# Editing a minibinder against a Desulfobacteraceae nucleotidyltransferase domain protein

The target is a Desulfobacteraceae protein containing a polymerase beta nucleotidyltransferase domain.

Target sequence, possibly a single domain: MPLTFGFHMDSTLNDLKQYLLRDHNTCFALIFGSHASGHARHNSDLDLALWFRDPPQGLALLDMINTLSNISQKEVDLVALNSASAFLRHQIIKEGIRFLIKDSVSYRQFREKTMIDYDIYKHLTGLHSND

Starting binder, 94 residues: MAKVVSRAKDGRLKSSVVEMLNKKGKLVRLEREYEGEKVRRVLREFIRKVAEKGKEEGVEREDVDFAVNVLLDLMQQLMSGLPFKSPVIIAERR

Co-folded model of the target and the binder:
């Protein structure tokens, strides 16, 4: 079953999913942006959001980006959700596709925390969106 | 104080309005439009080159790691299209 009408699993995305399934440090992953909305061009970056058990930083994060790009045969635009802003987290939940959920408890807690953080963000910035 | 952020449906940042306060408390607006995906792709390649060049020039691994981390964090902030909230903090940062 496809995840959405505009989203499809090709062999490289399946290879990516298998890699992430084996990667102990990945708890869950979402795809967002043009691939999730069905508007991806053939050269579109793969917008991928991950929640890590122990989030990589600096060179380790860059190495992860490079590894995922090689496996998927796409330029991967990676978001580490652990350090993402409340605004970005909220947008990814709203627009994203659940690509891989290995830890459903972590995913639920992430969604709940994001709603709280986003409400605080809206209050502090005066931004009121009907998202 | 209100901020407006707009995005195209395909995730490209179409326009961004950043609001800040000057020293007199007046609202100042900055508006920018750019191709988010293309800019991030260029920045990502630049970050790869920073890591490569730092290694080649014998820069300490900790210093390269710090620089790469700062740049990756900046790229992630550009994805969010966040309006800047505190002009006083921005004006006084060191």
């Amino acid at each position: 079953m496809p995840l959405t009408f505009g989203f499809h699993m090709d062999s490289t995305l399946n290879d990516l999913k298998q890699y992430l399934l084996r990667d102990h440090n990945t708890c869950f992953a979402l795809i967002f942006g043009s691939h999730a909305s069905g508007h991806a061009r053939h050269n579109s970056d793969l917008d991928l959001a991950l929640w890590f058990r122990d989030p990589p930083q600096g060179l380790a994060l860059l190495d992860m980006i490079n590894t995922l790009s090689n496996i998927s045969q796409k330029e991967v635009d990676l978001v580490a959700l652990n350090s993402a802003s409340a605004f970005l987290r909220h947008q990814i939940i709203k627009e994203g596709i659940r690509f891989l959920i290995k830890d459903s408890v972590s995913y639920r807690q992430f969604r709940e925390k994001t709603m709280i953080d986003y409400d605080i963000y809206k209050h502090l910035t005066g931004l009121h969106s009907n998202d | 104080m209100a901020k407006v952020v707009s995005r195209a449906k395909d995730g490209r940042l179409k326009s961004s309005v950043v609001e800040m306060l000057n020293k007199k408390g007046k609202l100042v607006r900055l508006e920018r439009e750019y191709e988010g995906e293309k800019v991030r792709r260029v920045l990502r390649e630049f970050i790869r080159k920073v890591a490569e060049k730092g290694k080649e020039e014998g820069v300490e691994r900790e210093d390269v790691d710090f620089a790469v981390n700062v740049l990756l964090d900046l790229m992630q902030q550009l994805m969010s299209g966040l309006p800047f909230k505190s002009p006083v903090i921005i004006a006084e940062r060191r």

The target's site includes an acidic cluster (D45, D47, E75, D77), a nonpolar patch where a loop enters a helix (G58, L59, L61, L62), and a hydrophobic surface around F32, V79, F87 and L88. The binder faces it mainly with two helices.

All structures and binding outcomes here come from prediction, and none has been measured experimentally. Each trial edits the baseline, the best binder so far, and its edits are carried forward only if it ranks higher.

## Trial 1: R44→G/S80→D

In binder helix 1, R44 forms salt bridges with target D45, E75 and D77, while S80 in helix 2 rests against target L88. The variant ranks far lower. It cannot be placed reliably on the target. Glycine removes the bridging charge and can loosen a helix, and aspartate brings charge to a hydrophobic surface, so either could be responsible.

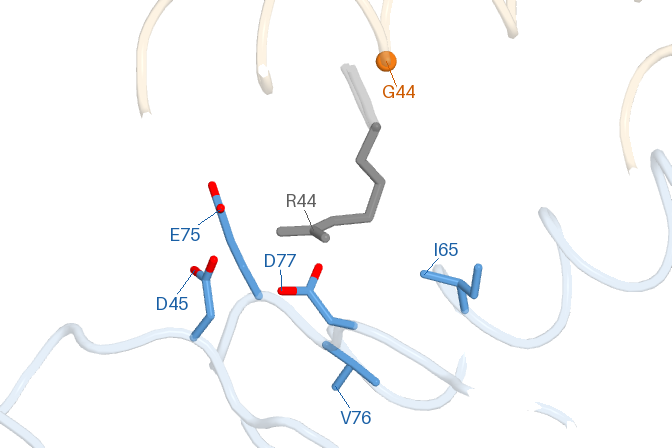
R44→G near target D45, E75 and D77, with the old side chain gray, the new residue orange and target residues blue. These views use one predicted model apiece and draw its polar contacts as dashes; the text goes by what most predictions agree on, which may be fewer bonds.

## Trial 2: D10→N/E37→P/Q76→K

Binder loop residues D10 and E37 respectively graze target H39 and hydrogen-bond to the target's D45 backbone. Q76, in helix 2, bonds to the backbone of target A80. These edits are predicted to destabilize the complex greatly, leaving its arrangement uncertain. Proline may distort the loop, and lysine may substitute poorly for a neutral amide.

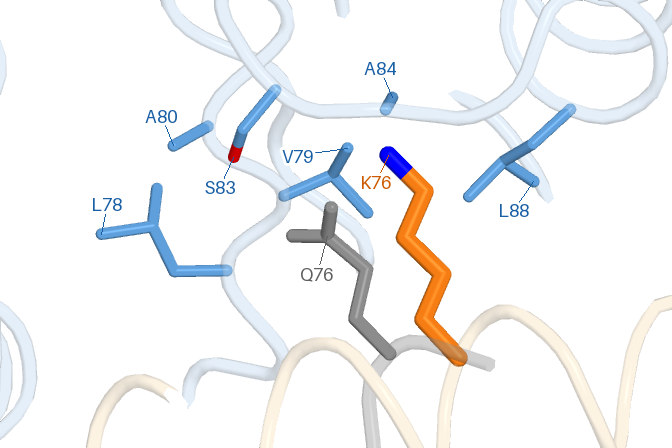
Q76→K laid onto the baseline pose, near target V79, A80 and S83.

## Trial 3: D10→L/L72→I/K85→S

L72 in helix 2 lies against target G58, L61 and L62. In the binder's loops, D10 skims target H39 and K85 has no regular partner. The modelled interaction gets weaker. I72 keeps only L61, the binder shifts, and its V68 loses target L59 and L62. Isoleucine's branching near the backbone may fit this patch less well.

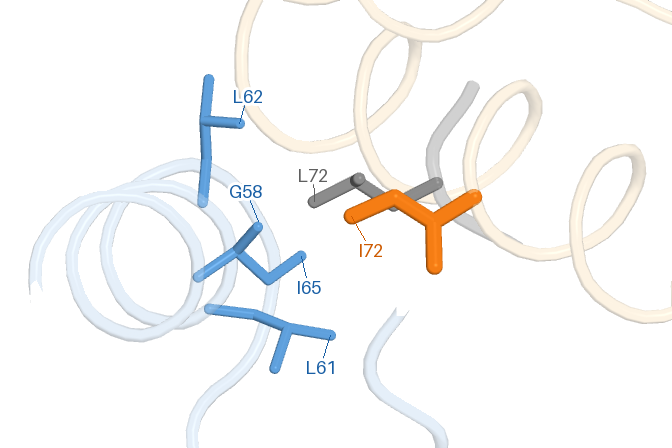
L72→I beside target G58, L61, L62 and I65.

## Trial 4: R40→K/I47→E/S80→N

On helix 1, R40 pairs with target D77 and I47 contacts target L62; binder S80 meets target L88. This design underperforms badly in silico, and no dependable binding geometry emerges. Placing glutamate against a leucine is a plausible cost, though the other edits may contribute.

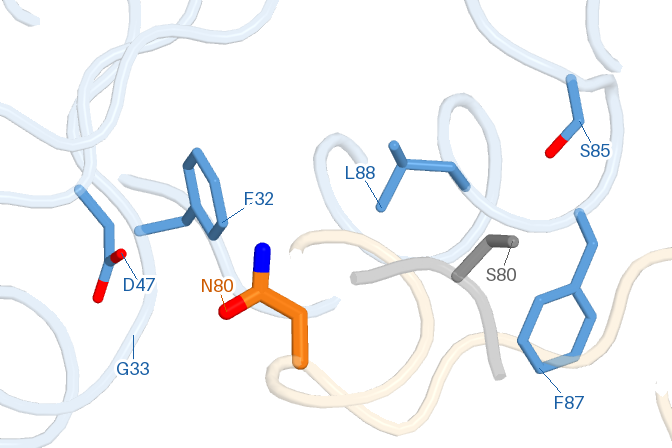
S80→N laid onto the baseline pose, near target F32, F87 and L88.

## Trial 5: R48→Q/K85→E

R48 in helix 1 hydrogen-bonds to target N66 and forms a salt bridge with target E75. Binder K85 makes no lasting contact. The pair ranks far lower. Q48 retains the N66 bond and touches target L62, but the salt bridge is gone. Both edits make the binder more negative, which probably suits the acidic cluster poorly.

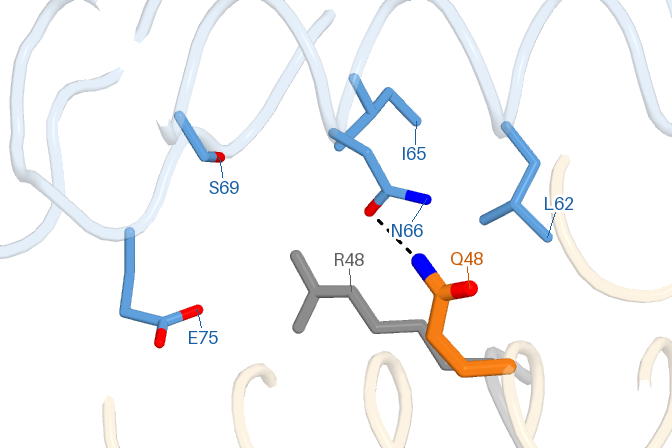
R48→Q beside target L62, N66 and E75.

## Trial 6: A51→S/N69→Y/Q76→E

A51 in helix 1 brushes target L59 and L62. From helix 2, N69 and Q76 hydrogen-bond to the backbones of target G58 and A80, respectively. The modelled interaction becomes much weaker, with no trustworthy placement. Tyrosine may be too bulky beside G58, and glutamate lacks glutamine's ability to donate a hydrogen bond.

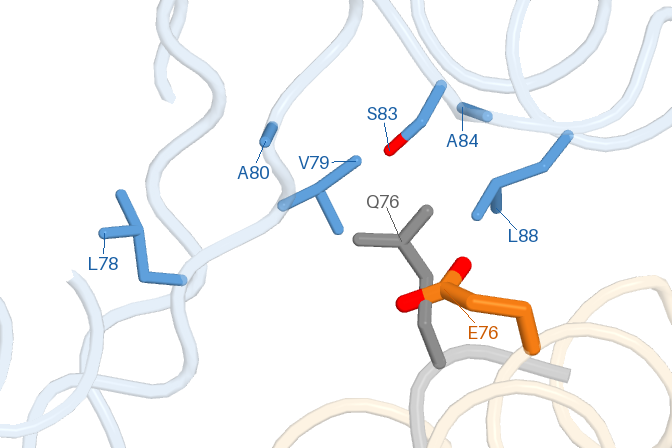
Q76→E laid onto the baseline pose, near target V79, A80 and S83.

## Trial 7: E45→N/R61→E

E45 in helix 1 has no consistent target contact, and R61 in helix 2 leans on target L59. The variant ranks higher and becomes the baseline. N45 lightly touches target E75, E61 only grazes L59, and binder L82 loses target Y121. These contacts do not explain the gain, although removing an acid near E75 could ease repulsion.

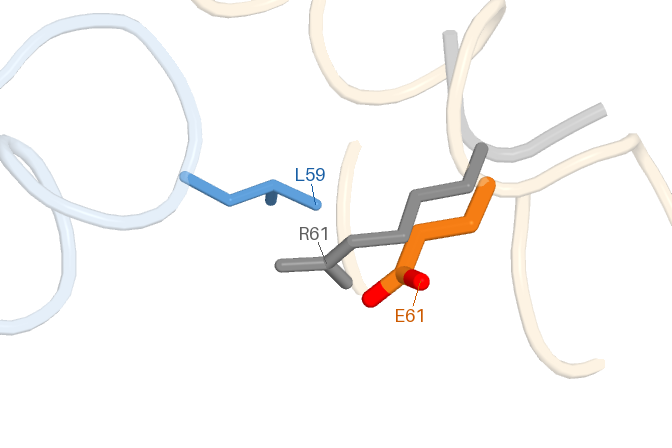
R61→E beside target L59.

## Trial 8: D65→S/M75→Q

In helix 2, D65 contacts target L59 and hydrogen-bonds to its backbone, while M75 just reaches target D77. In silico, the design underperforms. Both new residues preserve those contacts, but the binder moves, and its E37 and R41 lose their bonds to the target backbone. This trial alone cannot separate the edits.

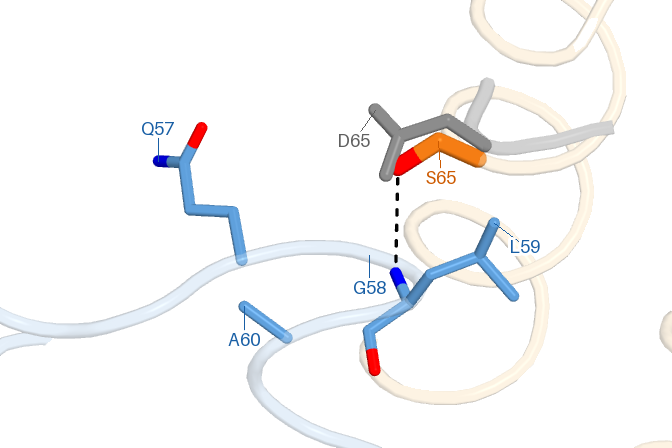
D65→S near target G58, L59 and A60.

## Trial 9: D65→S/V88→I

Binder D65, bonded to the target's L59 backbone, now changes alongside V88, a strand residue without a regular target partner. The ranking is essentially unchanged, so the baseline stays. The pose shifts and binder V68 loses L59, but serine's hydroxyl appears sufficient for the backbone bond.

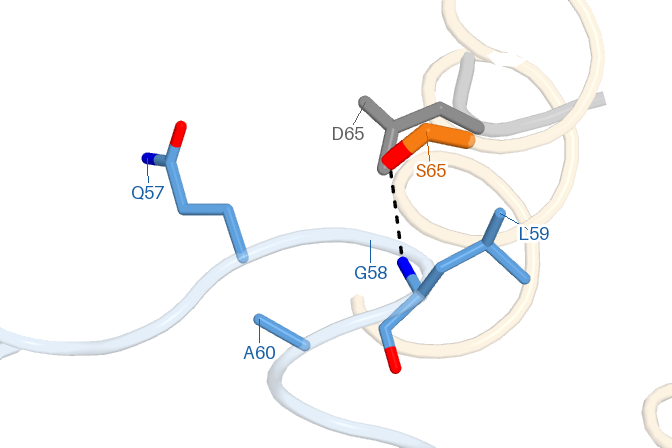
D65→S beside the target segment Q57 to A60.

## Trial 10: L21→I/D65→S

Binder strand residue L21 makes no persistent target contact, whereas D65 bonds to target L59. The modelled interaction is about as strong as before, and neither edit is kept. S65 again holds the backbone bond in a shifted pose. Serine therefore seems tolerated, making M75→Q the likelier cause of the decline in trial 8.

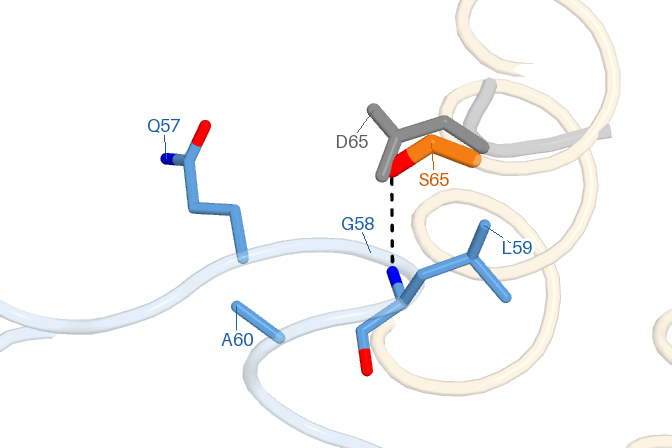
D65→S with target Q57, G58, L59 and A60.

## Trial 11: D10→Q/R48→G/M75→H

Binder R48 engages target N66 and E75, M75 skims target D77, and D10 currently lacks a partner. Together, the edits are predicted to destabilize the complex severely. Q10 gains a hydrogen bond to target E95 and H75 still skims D77, but G48 loses both of arginine's partners. That loss is the likeliest cause, echoing trial 5.

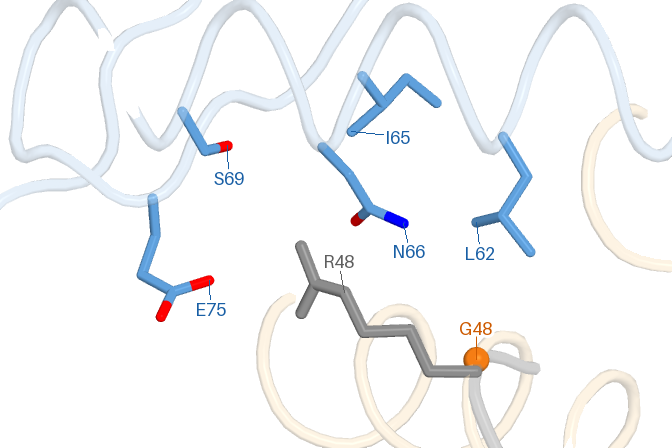
R48→G near target L62, N66 and E75.

## Trial 12: R48→Q/S80→M/E92→Y

In the baseline, R48 holds target N66 and E75, S80 meets target L88, and strand residue E92 has no stable contact. The result ranks far lower. M80 reaches target F87 as well as L88, yet Q48 lacks the E75 salt bridge, and binder E37 leaves target D45 as the pose shifts. Extra hydrophobic contact apparently cannot offset the missing charge.

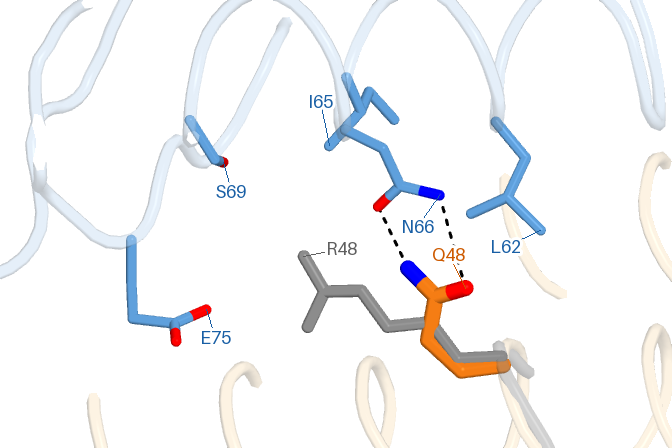
R48→Q with target L62, N66 and E75.

## Trial 13: E61→Q/L72→A/E92→K

Binder L72 nestles against target L61 and L62, E61 brushes target L59, and E92 is unengaged. The modelled interaction weakens sharply, and the binder's position becomes uncertain. Alanine is probably too short to cover the leucine patch. With trial 3, this suggests that both size and shape matter at position 72.

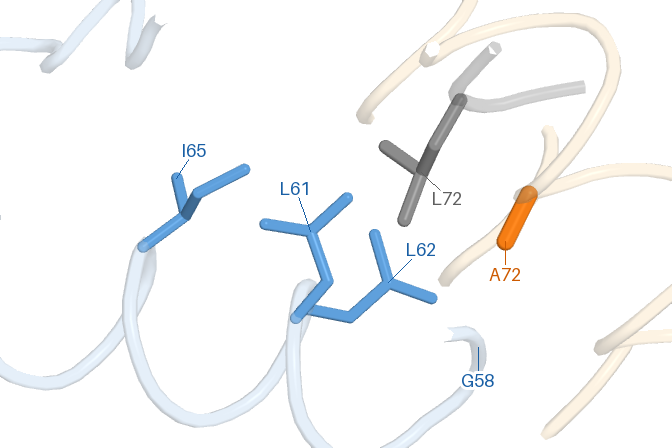
L72→A near target G58, L61, L62 and I65.

## Trial 14: R12→K/N45→K/N69→T

Binder strand residue R12 sits near the similarly charged target R41, and N45 grazes target E75. N69 both rests on target G58 and bonds to its backbone. This combination ranks lower. The pose shifts, neither lysine finds a steady partner, and T69 keeps the bond but loses the close fit against G58, which may account for the decline.

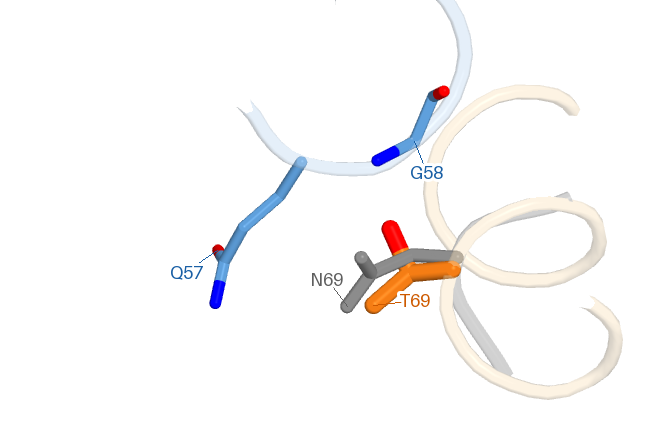
N69→T beside target Q57 and G58.

## Trial 15: A51→V/M79→L

M79 in helix 2 spreads across target F32, D77, V79 and L88, while binder A51 lightly meets target L59 and L62. The edits are predicted to destabilize the complex. V51 settles against L59 as binder V64 loses it, and L79 retains only glancing contacts, none with F32. Methionine's longer, flexible chain probably reaches where leucine cannot.

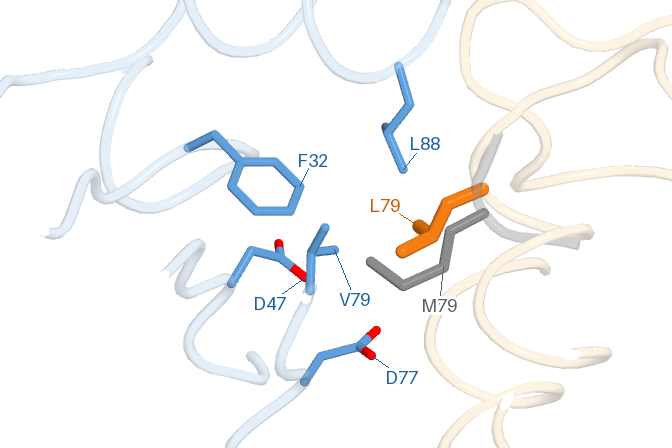
M79→L among target F32, D77, V79 and L88.

## Trial 16: E37→R/R48→H

Binder E37 touches target S44 and bonds to the target's D45 backbone despite their matching charges. R48 engages target N66 and E75. The variant underperforms by a wide margin in silico. In a shifted pose, R37 gains a salt bridge with target D47, but H48 touches only target L62. Short and mostly neutral, histidine seems another poor replacement for arginine.

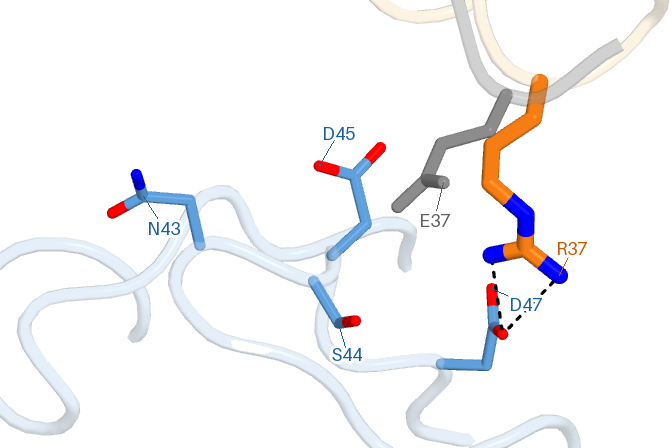
E37→R near target S44, D45 and D47.

## Trial 17: R12→I/E35→K/V42→E

Binder R12 lies close to the positive target R41. Neither E35, in a loop, nor V42, in helix 1, contacts the target consistently. The modelled interaction gets much stronger, and all three edits enter the baseline.

None of the new residues makes a lasting target contact. Instead, the binder shifts: R44 lies closer against target E75, L72 regains target G58, L82 meets target F87, and E37 leaves target D45. Relief of like-charge repulsion may allow better seating, but no single edit can be credited.

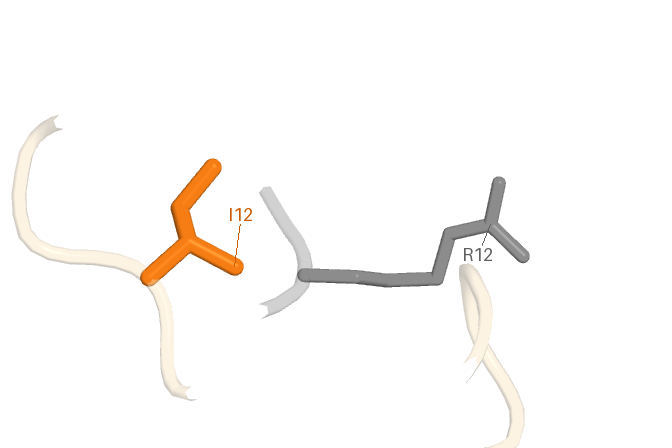
R12→I with the old binder laid onto the new pose and no target residue close enough to draw.

## Trial 18: R44→E/L72→M

Binder R44 bridges target D45, E75 and D77, and L72 covers target G58, L61 and L62. The design ranks far lower. M72 keeps leucine's partners, but the pose shifts and E44 meets target L62 and N66 instead of the acids. Binder R48 loses target N66 and E75, while R40 trades target D47 for E75. Charge reversal beside the acidic cluster is the probable cause.

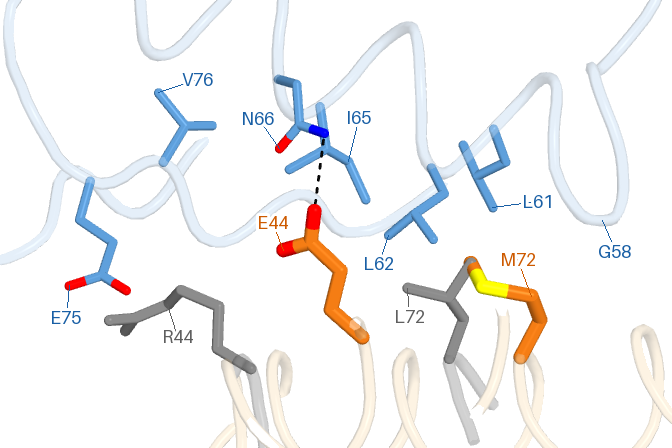
R44→E/L72→M near target G58, L61, L62, N66 and E75.

## The final design

The best design comes from trial 17 and carries R12→I/E35→K/V42→E/E45→N/R61→E. It ranks far higher than the start, and its interface is predicted with confidence.

Final sequence: MAKVVSRAKDGILKSSVVEMLNKKGKLVRLEREYKGEKVRRELRNFIRKVAEKGKEEGVEEEDVDFAVNVLLDLMQQLMSGLPFKSPVIIAERR

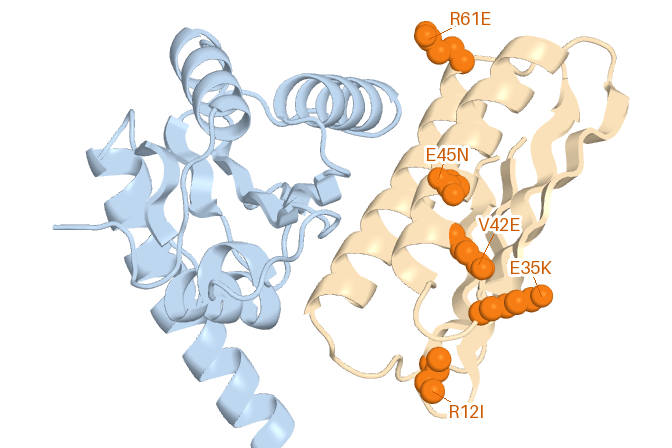
The final complex, with the target pale blue, the binder pale orange and side chains that differ from the start as orange spheres.

## What this target wants from a binder

The predictions favor arginines on helix 1 facing the target's acids: R40 for D47 and D77, R44 for D45, E75 and D77, and R48 for E75 and nearby N66. Every variant replacing one of them ranks far lower, though always with other edits present.

They also favor nonpolar binder residues I47, V64, V68 and L72 over the target's leucine patch, and a long, flexible M79 against target F32 and V79. Polar side chains at binder positions 65, 69 and 76 bond to the target backbone. Aspartate or serine serves at 65, while the best designs retain the amides N69 and Q76, along with M75 and a small S80 beside target F87 and L88.

The predicted gains come from changing charges around the interface while preserving its center. Avoid acids facing the acidic cluster, charges against hydrophobic surfaces, and shorter or differently branched side chains at binder positions 72 and 79.